We begin with a nanobody seated against a largely helical face of its target, an M67 family peptidase from Thermoprotei. Structures and outcomes here all come from computation, and no experiment has confirmed any of them.

Target sequence: MGIRKCRKPLKVKKEILNAILCEAKRNSIEICGLLFGTISKESFNVLSYALIRNVENSPISFKMDPREMFSEIIKHRNKSMDIVGLFHSHMTSVAPSTKDLYYMRLWNVPWLIVDRRGNFSAYIIENDELCLVETIVVE

Starting nanobody: QVQLVETGGGLVQPGGSLRLSCTASGFIFSDFIMTWYRQAPGKQRELVAVISPDGSYSNYTDSVRGRFTISRDNTKNMVYLQMNSLKPEDTAVYYCNVLTLRSWGQGTQVTVSS

Predicted starting complex, target first:
């Protein structure tokens, strides 16, 4: 795989990652949501997450419910947390789809992709290039 | 390349109205939630309003609810903010955005002064 590795990792608590993996395993459609926390020079620090309803109801695509997105964004801003990433699930692979790549070009935060088997990988587009974001799981 | 250009700001008396416009290019506008933010001097940018991709859902921060209306025209790639009953505390530079875009436009200054 010729994907360049980005310098800034995604740091996520084990309990958050496990919760997301559990949700992906429980669902027959793609799940999606937001990762909240802080961004430093060293890392994207995930301190909270919000599962957002997938309005496409599809095993191969997702679209986040705008009402739930707005509610969660406001709630986390009131706690001094910003969006530091997005997540969604794929049924068979943790690589970004063509649709994922399109949306990733517009946003400056990592995308954590999980599958139903406990695999996960994170990506970001930097300088119009797909980069692998190291996911650091912390206790 | 993504571009967002805000216009329509100005000086207005308390109780007055302004309509802000944002022209978007460089992406498929109708796919995305659009937002308005504002930033007063010395303060952090704050979210003001959001509108869903098809325009069917919108929401506001409490300080502007009932006074401001967000709308969009997907045929023109535009999002609007109608601001009524303006107050001095609405004074800020207003920006449109798509959640966490890499860069912000220049914004448009709104000044509400007696």
């Amino acid at each position: 795989m010729g994907i360049r590795k980005c310098r800034k990792p995604l740091k996520v608590k084990k309990e958050i990652l496990n919760a997301i993996l559990c949700e992906a395993k429980r669902n027959s459609i793609e799940i999606c949501g937001l990762l909240f926390g802080t961004i430093s020079k060293e890392s994207f620090n995930v301190l909270s997450y919000a599962l957002i309803r997938n309005v496409e109801n599809s095993p191969i695509s997702f679209k986040m419910d705008p009402r739930e997105m707005f509610s969660e964004i406001i709630k986390h801003r009131n706690k001094s947390m910003d969006i530091v990433g997005l997540f969604h699930s794929h049924m068979t692979s943790v690589a970004p789809s063509t649709k994922d790549l399109y949306y990733m070009r517009l946003w400056n935060v990592p995308w954590l992709i999980v599958d139903r088997r406990g695999n996960f990988s994170a990506y970001i587009i930097e300088n119009d290039e797909l980069c692998l974001v190291e996911t650091i799981v912390v206790e | 390349q993504v571009q967002l250009v805000e216009t329509g700001g100005g000086l207005v008396q308390p109780g007055g109205s302004l309509r802000l416009s944002c022209t978007a290019s460089g992406f498929i506008f109708s796919d995305f939630i659009m937002t308005w933010y504002r930033q007063a001097p010395g303060k952090q940018r704050e979210l003001v309003a959001v509108i869903s991709p098809d325009g069917s859902y919108s929401n506001y921060t409490d300080s502007v609810r009932g006074r401001f209306t967000i709308s969009r025209d997907n045929t023109k790639n535009m999002v609007y903010l109608q601001m009524n009953s303006l107050k001095p505390e609405d004074t800020a530079v207003y920006y449109c955005n798509v959640l966490t875009l890499r860069s912000w436009g220049q914004g448009t200054q709104v000044t509400v002064s007696s």

Residues are numbered sequentially along each chain, without an antibody numbering scheme. The nanobody's CDR1 loop lies against the target's Tyr102, Tyr103 and Leu106. CDR2 covers target Pro66, Arg67 and Phe70, while CDR3 reaches target Ile73, Ile83 and Trp107. The framework joins in at target Phe70, Ile74 and Arg77. Every change is made to the nanobody and judged against the baseline, the best design so far.

Our first trial changes asparagine 59 to leucine and arginine 102 to histidine. Asn59, in CDR2, rests on target Phe70, and Arg102, in CDR3, grazes target Asn108. The pair is expected to hurt. The variant cannot be placed reliably on the target, and we cannot tell which change is responsible.

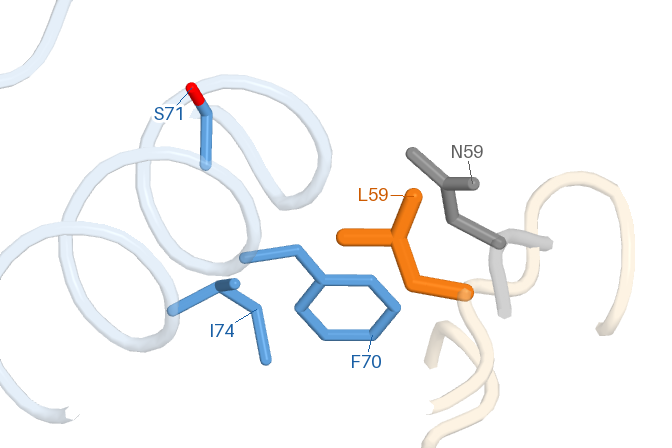
Asparagine 59 to leucine beside target Phe70, Ser71 and Ile74, with the old side chain gray, the new one orange and target residues blue. Here and below, any dashes link polar atoms that lie close in one sampled model; the description keeps to bonds found in a majority of the models.

Next we change isoleucine 33 to leucine, where CDR1 meets target Pro66 and Met69. This is predicted to be neutral, so the baseline stays. Leucine keeps Pro66 but loses Met69, while the nanobody's Arg102 gains hydrogen bonds to the target backbone at Trp107 and Ile125. The gains and losses may simply cancel.

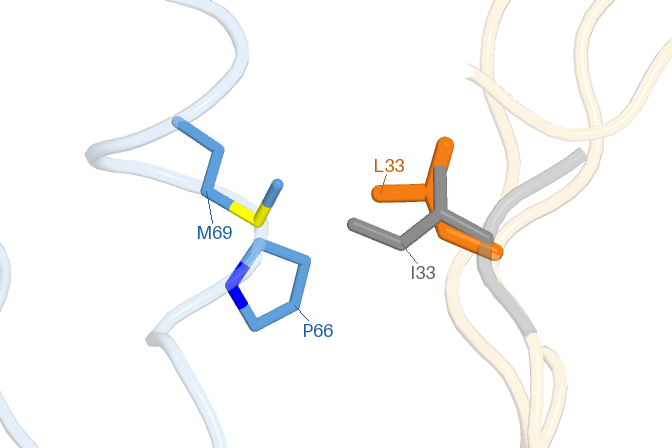
Isoleucine 33 to leucine, with target Pro66 and Met69.

In CDR2, the third trial takes tyrosine 57 to valine, replacing a ring that lies against target Pro66 and Arg67. The modelled interface deteriorates. No dependable binding geometry emerges, perhaps because a short hydrocarbon offers neither a broad face for the proline nor a polar partner for the arginine.

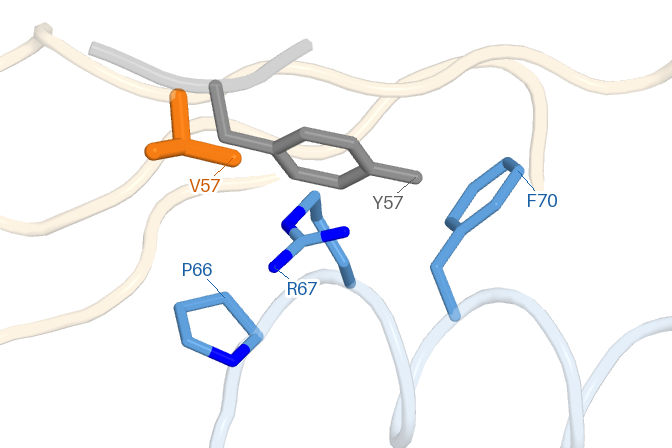
Tyrosine 57 to valine, with target Pro66, Arg67 and Phe70.

Now we change the nanobody's arginine 102 to methionine, at its light contact with target Asn108. The calculation has no real preference, and the change is left behind. Methionine leans on target Leu106, and their backbones form a hydrogen bond, but the nanobody's Leu99 loses target Trp107. The positive charge appears dispensable here.

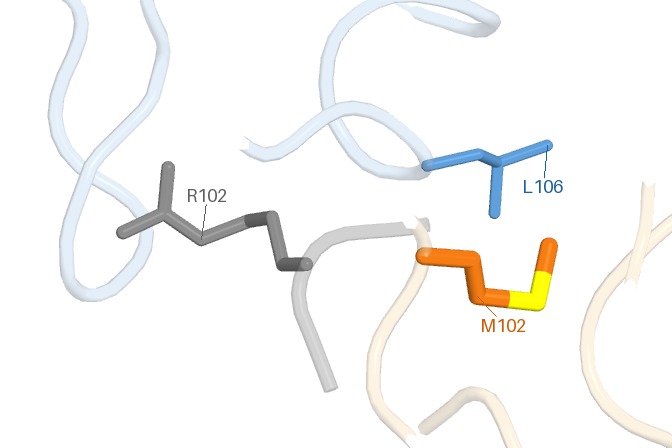
Arginine 102 to methionine near target Leu106, with the old binder overlaid on the new pose.

Also in CDR3, trial five changes leucine 99 to methionine. The leucine sits against target Ile73 and Trp107. Predicted binding is about the same, so we keep leucine. Methionine holds Ile73 and trades Trp107 for target Met69, while the neighboring Thr100 loses target Ile83. This greasy patch seems to accept either sizeable hydrophobic side chain.

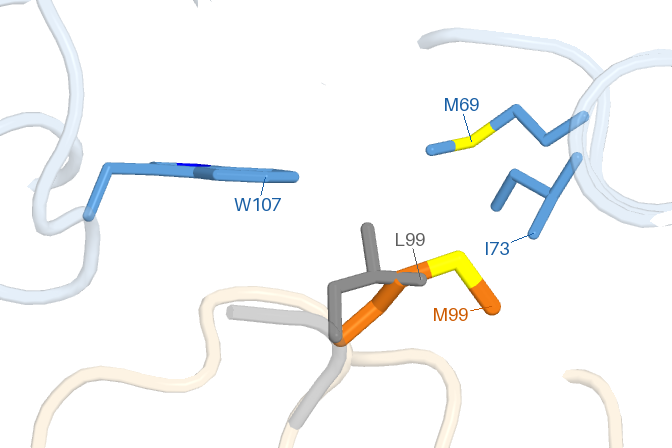
Leucine 99 to methionine, with target Met69, Ile73 and Trp107.

Trial six combines phenylalanine 32 to asparagine with tyrosine 57 to isoleucine. Phe32, in CDR1, contacts target Tyr102, Tyr103 and Leu106, and Tyr57 covers target Pro66 and Arg67. The combination is predicted to be strongly deleterious. Its placement is uncertain, and with both rings removed together, this trial cannot divide the blame.

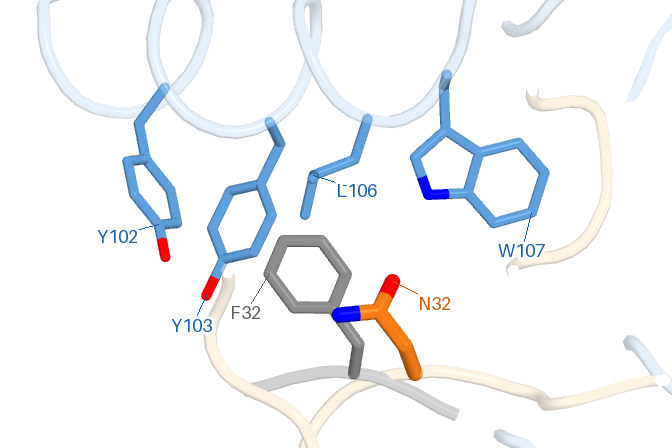
Phenylalanine 32 to asparagine, with target Tyr102, Tyr103, Leu106 and Trp107.

Returning to the CDR1 contact with target Pro66 and Met69, we change isoleucine 33 to valine. The modelled interface holds about level, and isoleucine stays. Valine keeps only Pro66. Elsewhere the nanobody's Asp31 gains a hydrogen bond to target Tyr103, and its Leu99 loses target Trp107. As with leucine, the exact hydrophobic shape seems to matter little.

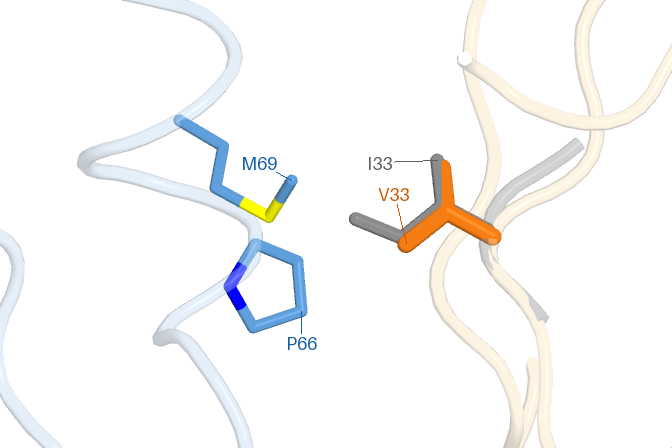
Isoleucine 33 to valine, with target Pro66 and Met69.

The eighth trial changes asparagine 59 to isoleucine, over target Phe70. This variant is predicted to bind more weakly. It has no trustworthy pose, so contacts cannot explain why, but a nearby aromatic ring evidently does not guarantee that a greasier residue will suit.

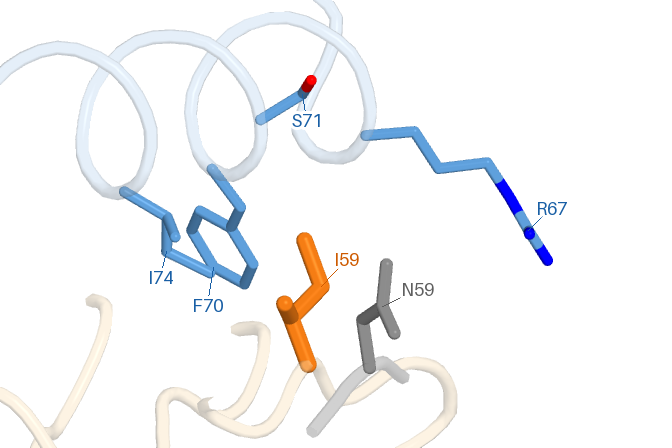
Asparagine 59 to isoleucine, with target Arg67, Phe70, Ser71 and Ile74.

Then we try tyrosine 57 to isoleucine by itself, at the contact with target Pro66 and Arg67. It is strongly disfavored by the calculation, and again the docking is unresolved. Like valine, isoleucine is branched near the backbone and entirely nonpolar, which may be a poor match beside an arginine. This change alone could account for trial six.

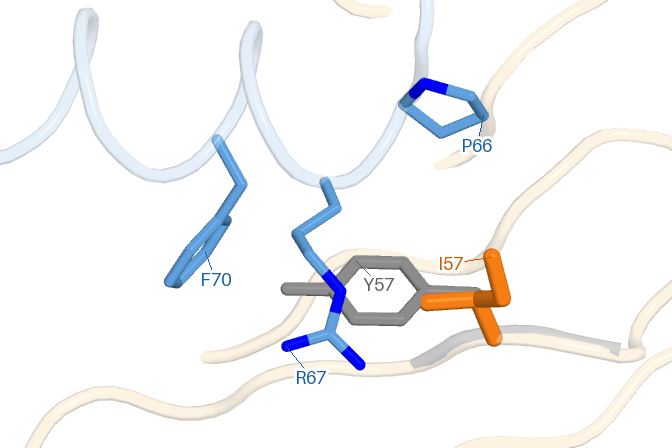
Tyrosine 57 to isoleucine near target Pro66, Arg67 and Phe70, with the variant overlaid on the earlier pose.

Trial ten changes serine 56 to glutamate and tyrosine 57 to aspartate. The serine has no consistent partner, while the tyrosine lies on target Pro66 and Arg67. The modelled interface improves greatly, and this becomes the baseline. Asp57 forms a salt bridge with Arg67 and touches target Phe70, while Glu56 brushes Arg67.

The nanobody also shifts. Its Asp31 gains a salt bridge to target Lys63 and a hydrogen bond to target Tyr103, though its Ser52, Asn59 and Leu99 each give up a contact. Negative charge facing the arginine is a plausible reason for the gain, but we cannot credit either acid alone.

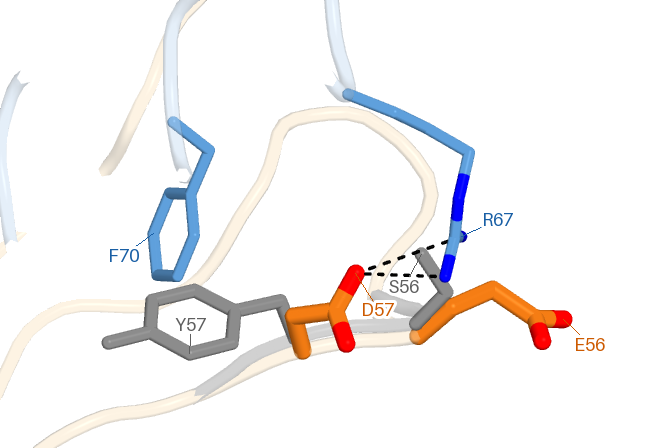
Serine 56 to glutamate and tyrosine 57 to aspartate near target Arg67 and Phe70, with the old binder overlaid on the new pose.

From there we change phenylalanine 32 to arginine. The ring currently touches target Tyr103 and Leu106. The change is expected to help, and we carry it forward. Arginine only skims target Leu106 and Asn108, but the pose moves again. The nanobody's Asp31 reaches target Leu106, Ile33 reaches target Trp107, and framework Tyr37 hydrogen bonds to target Arg77. Its Val2 and Phe27 leave Leu106, and its Ile28 loses a hydrogen bond to target Tyr102. The benefit probably lies in this reseating more than in arginine's own contacts.

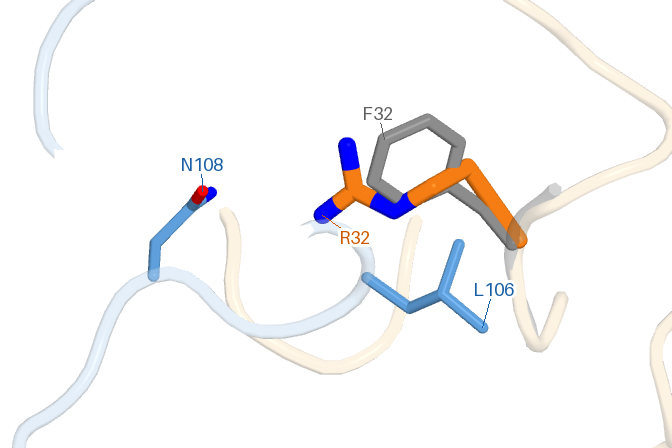
Phenylalanine 32 to arginine near target Leu106 and Asn108, with the old binder overlaid on the new pose.

Trial twelve pairs asparagine 59 to phenylalanine with threonine 100 to leucine. By now Asn59 contacts target Phe70 and Ile74, and Thr100, in CDR3, contacts target Trp107. The variant is predicted to bind much more weakly. Phe59 meets target Ile74 and Asn78, while Leu100 meets target Ile83, Leu86 and Trp107. The pose shifts, and the contacts that the nanobody's Asp31, Ile33 and Tyr37 just gained disappear. Added bulk at either position may push the nanobody out of its seat.

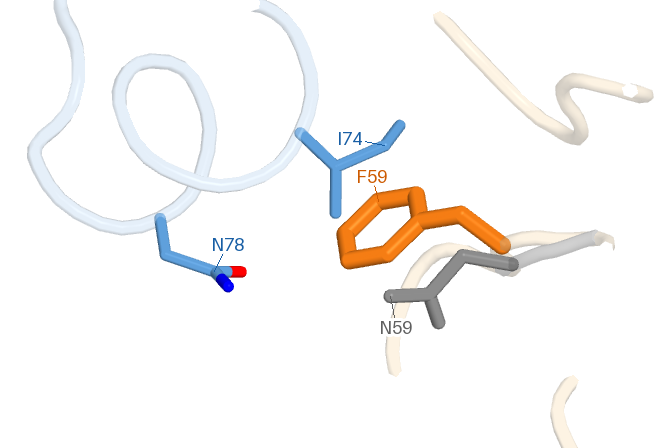
Asparagine 59 to phenylalanine near target Ile74 and Asn78, with the old binder overlaid on the new pose.

We next change isoleucine 33 to asparagine and isoleucine 51 to glycine. Ile33 now lies against target Phe70 and Trp107, and Ile51, in CDR2, just reaches Phe70. Together they are expected to hurt badly, leaving no reliable arrangement to inspect. A polar amide may suit those aromatic rings poorly, or glycine may loosen CDR2.

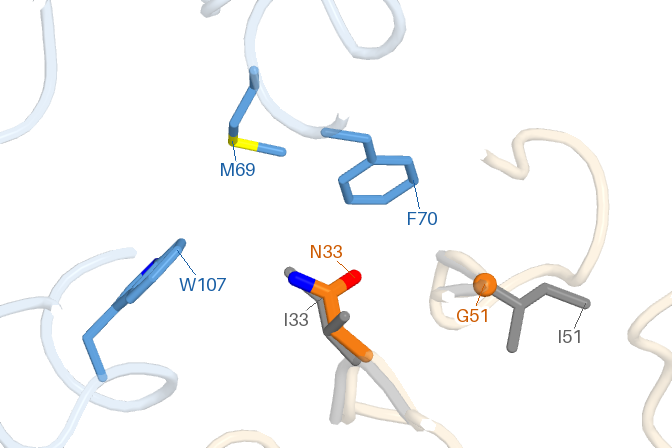
Isoleucine 33 to asparagine and isoleucine 51 to glycine near target Met69, Phe70 and Trp107, with the variant overlaid on the earlier pose.

Within CDR2, trial fourteen changes valine 50 to lysine and serine 58 to leucine. Val50 rests on target Phe70 and Ile74, and Ser58 lightly touches Phe70. The modelled interface deteriorates sharply, and the complex is poorly defined. Burying a charge against hydrophobic residues could be costly, although the leucine may contribute too.

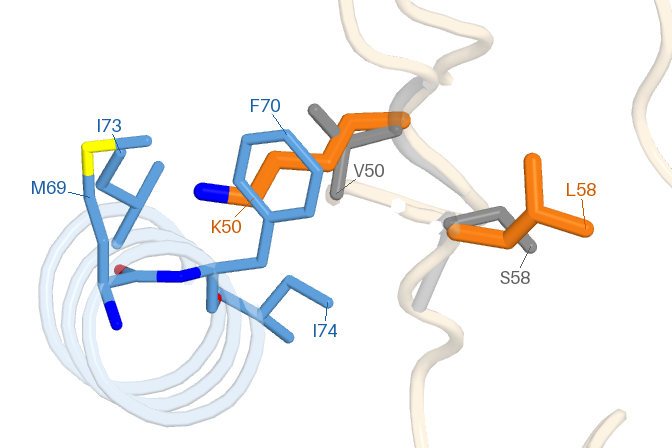
Valine 50 to lysine and serine 58 to leucine near target Met69, Phe70, Ile73 and Ile74, with the variant overlaid on the earlier pose.

Back in CDR3, we change leucine 99 to threonine, where the leucine now spans target Ile73, Ile83 and Trp107. This is predicted to be highly deleterious. Threonine makes only glancing contact with Ile83 and Trp107, and the nanobody's Leu47 also loses Ile73. Since methionine was tolerated earlier, threonine is probably too short and polar to fill the site.

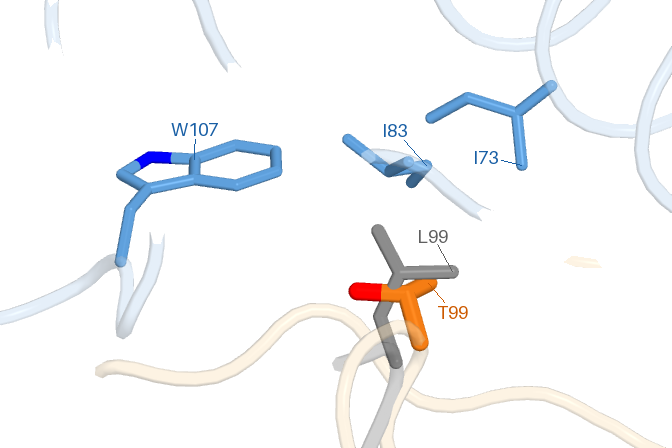
Leucine 99 to threonine, with target Ile73, Ile83 and Trp107.

Trial sixteen takes arginine 32 to asparagine, at the light contacts with target Leu106 and Asn108. The calculation disfavors it heavily. Asparagine grazes only Leu106, and the pose shifts. The nanobody's Asp31 leaves Leu106, and its Tyr37 and Gln44 lose hydrogen bonds to target Arg77 and Ser80. Arginine's length or charge may help hold the whole orientation.

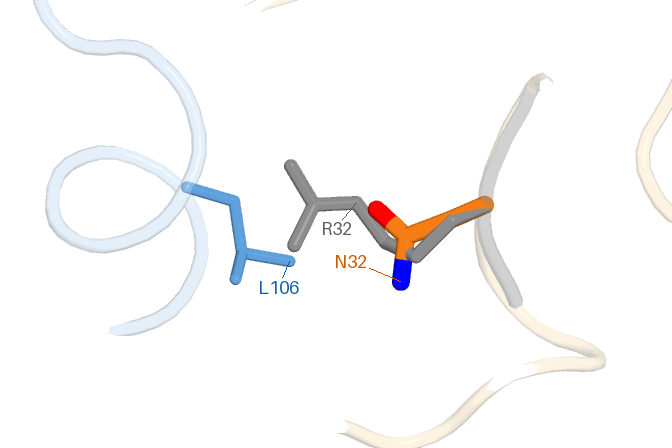
Arginine 32 to asparagine near target Leu106, with the old binder overlaid on the new pose.

Next door in CDR1, we change aspartate 31 to leucine, where the acid lies against target Leu106. The change is predicted to be beneficial, and we keep it. Leucine maintains that contact, and the nanobody's Arg32 settles onto Leu106 as well. Its Thr100 regains target Ile83, and the backbone hydrogen bond from its Arg45 to target Arg77 returns, though its Tyr37 and Leu47 lose some contacts. A hydrocarbon is likely a better neighbor for Leu106 than a charged group.

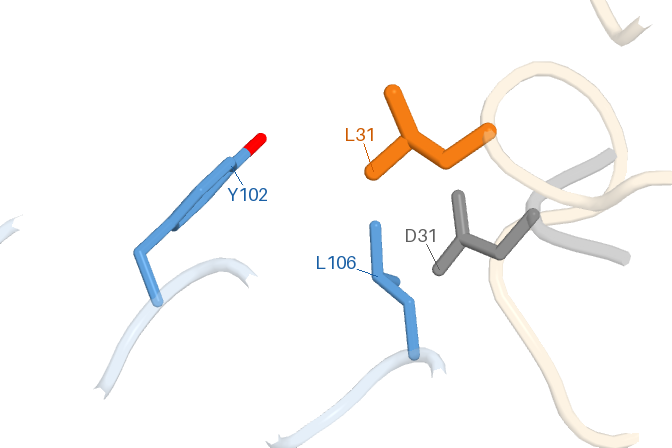
Aspartate 31 to leucine, with target Tyr102 and Leu106.

That gives us the best design overall, carrying Leu31, Arg32, Glu56 and Asp57. Its modelled interface is confident, and it is predicted to bind much more tightly than the starting nanobody.

Final nanobody: QVQLVETGGGLVQPGGSLRLSCTASGFIFSLRIMTWYRQAPGKQRELVAVISPDGEDSNYTDSVRGRFTISRDNTKNMVYLQMNSLKPEDTAVYYCNVLTLRSWGQGTQVTVSS

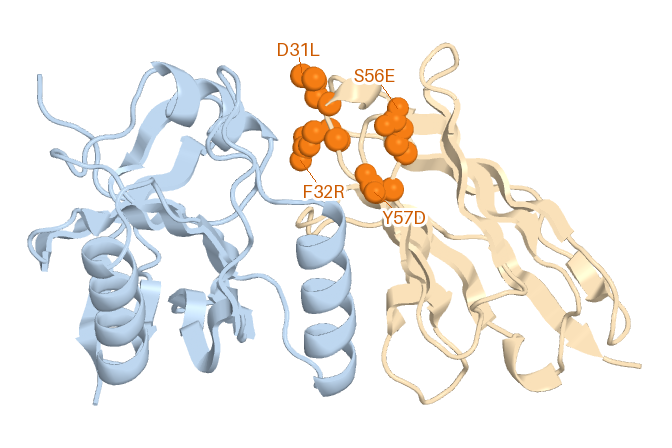
The whole final complex, with the target pale blue, the binder pale orange and side chains that differ from the start as orange spheres.

So what does this target want from a binder? The predictions favor hydrophobic cover for its Phe70, Ile73, Ile74, Ile83 and Trp107, supplied by the nanobody's Ile33, Leu47, Val50 and Leu99, with Asn59 and Thr100 alongside. At target Leu106, they favor leucine at nanobody position 31 and arginine at 32, which in the final model hydrogen bonds to the Leu106 backbone and to target Asn108. They also favor the acidic pair at nanobody positions 56 and 57, although the final model shows Asp57 against target Pro66 without the earlier salt bridge. Framework hydrogen bonds to target Arg77 and Ser80 complete the interface.

On the nanobody, the calculations argue against valine or isoleucine at 57, asparagine at 32, and a small polar residue at 99. Every trial placing a hydrophobic residue at 59 is disfavored, though only isoleucine is tested alone. Polar or charged residues at 33 and 50 also look risky, on the weaker evidence of paired changes.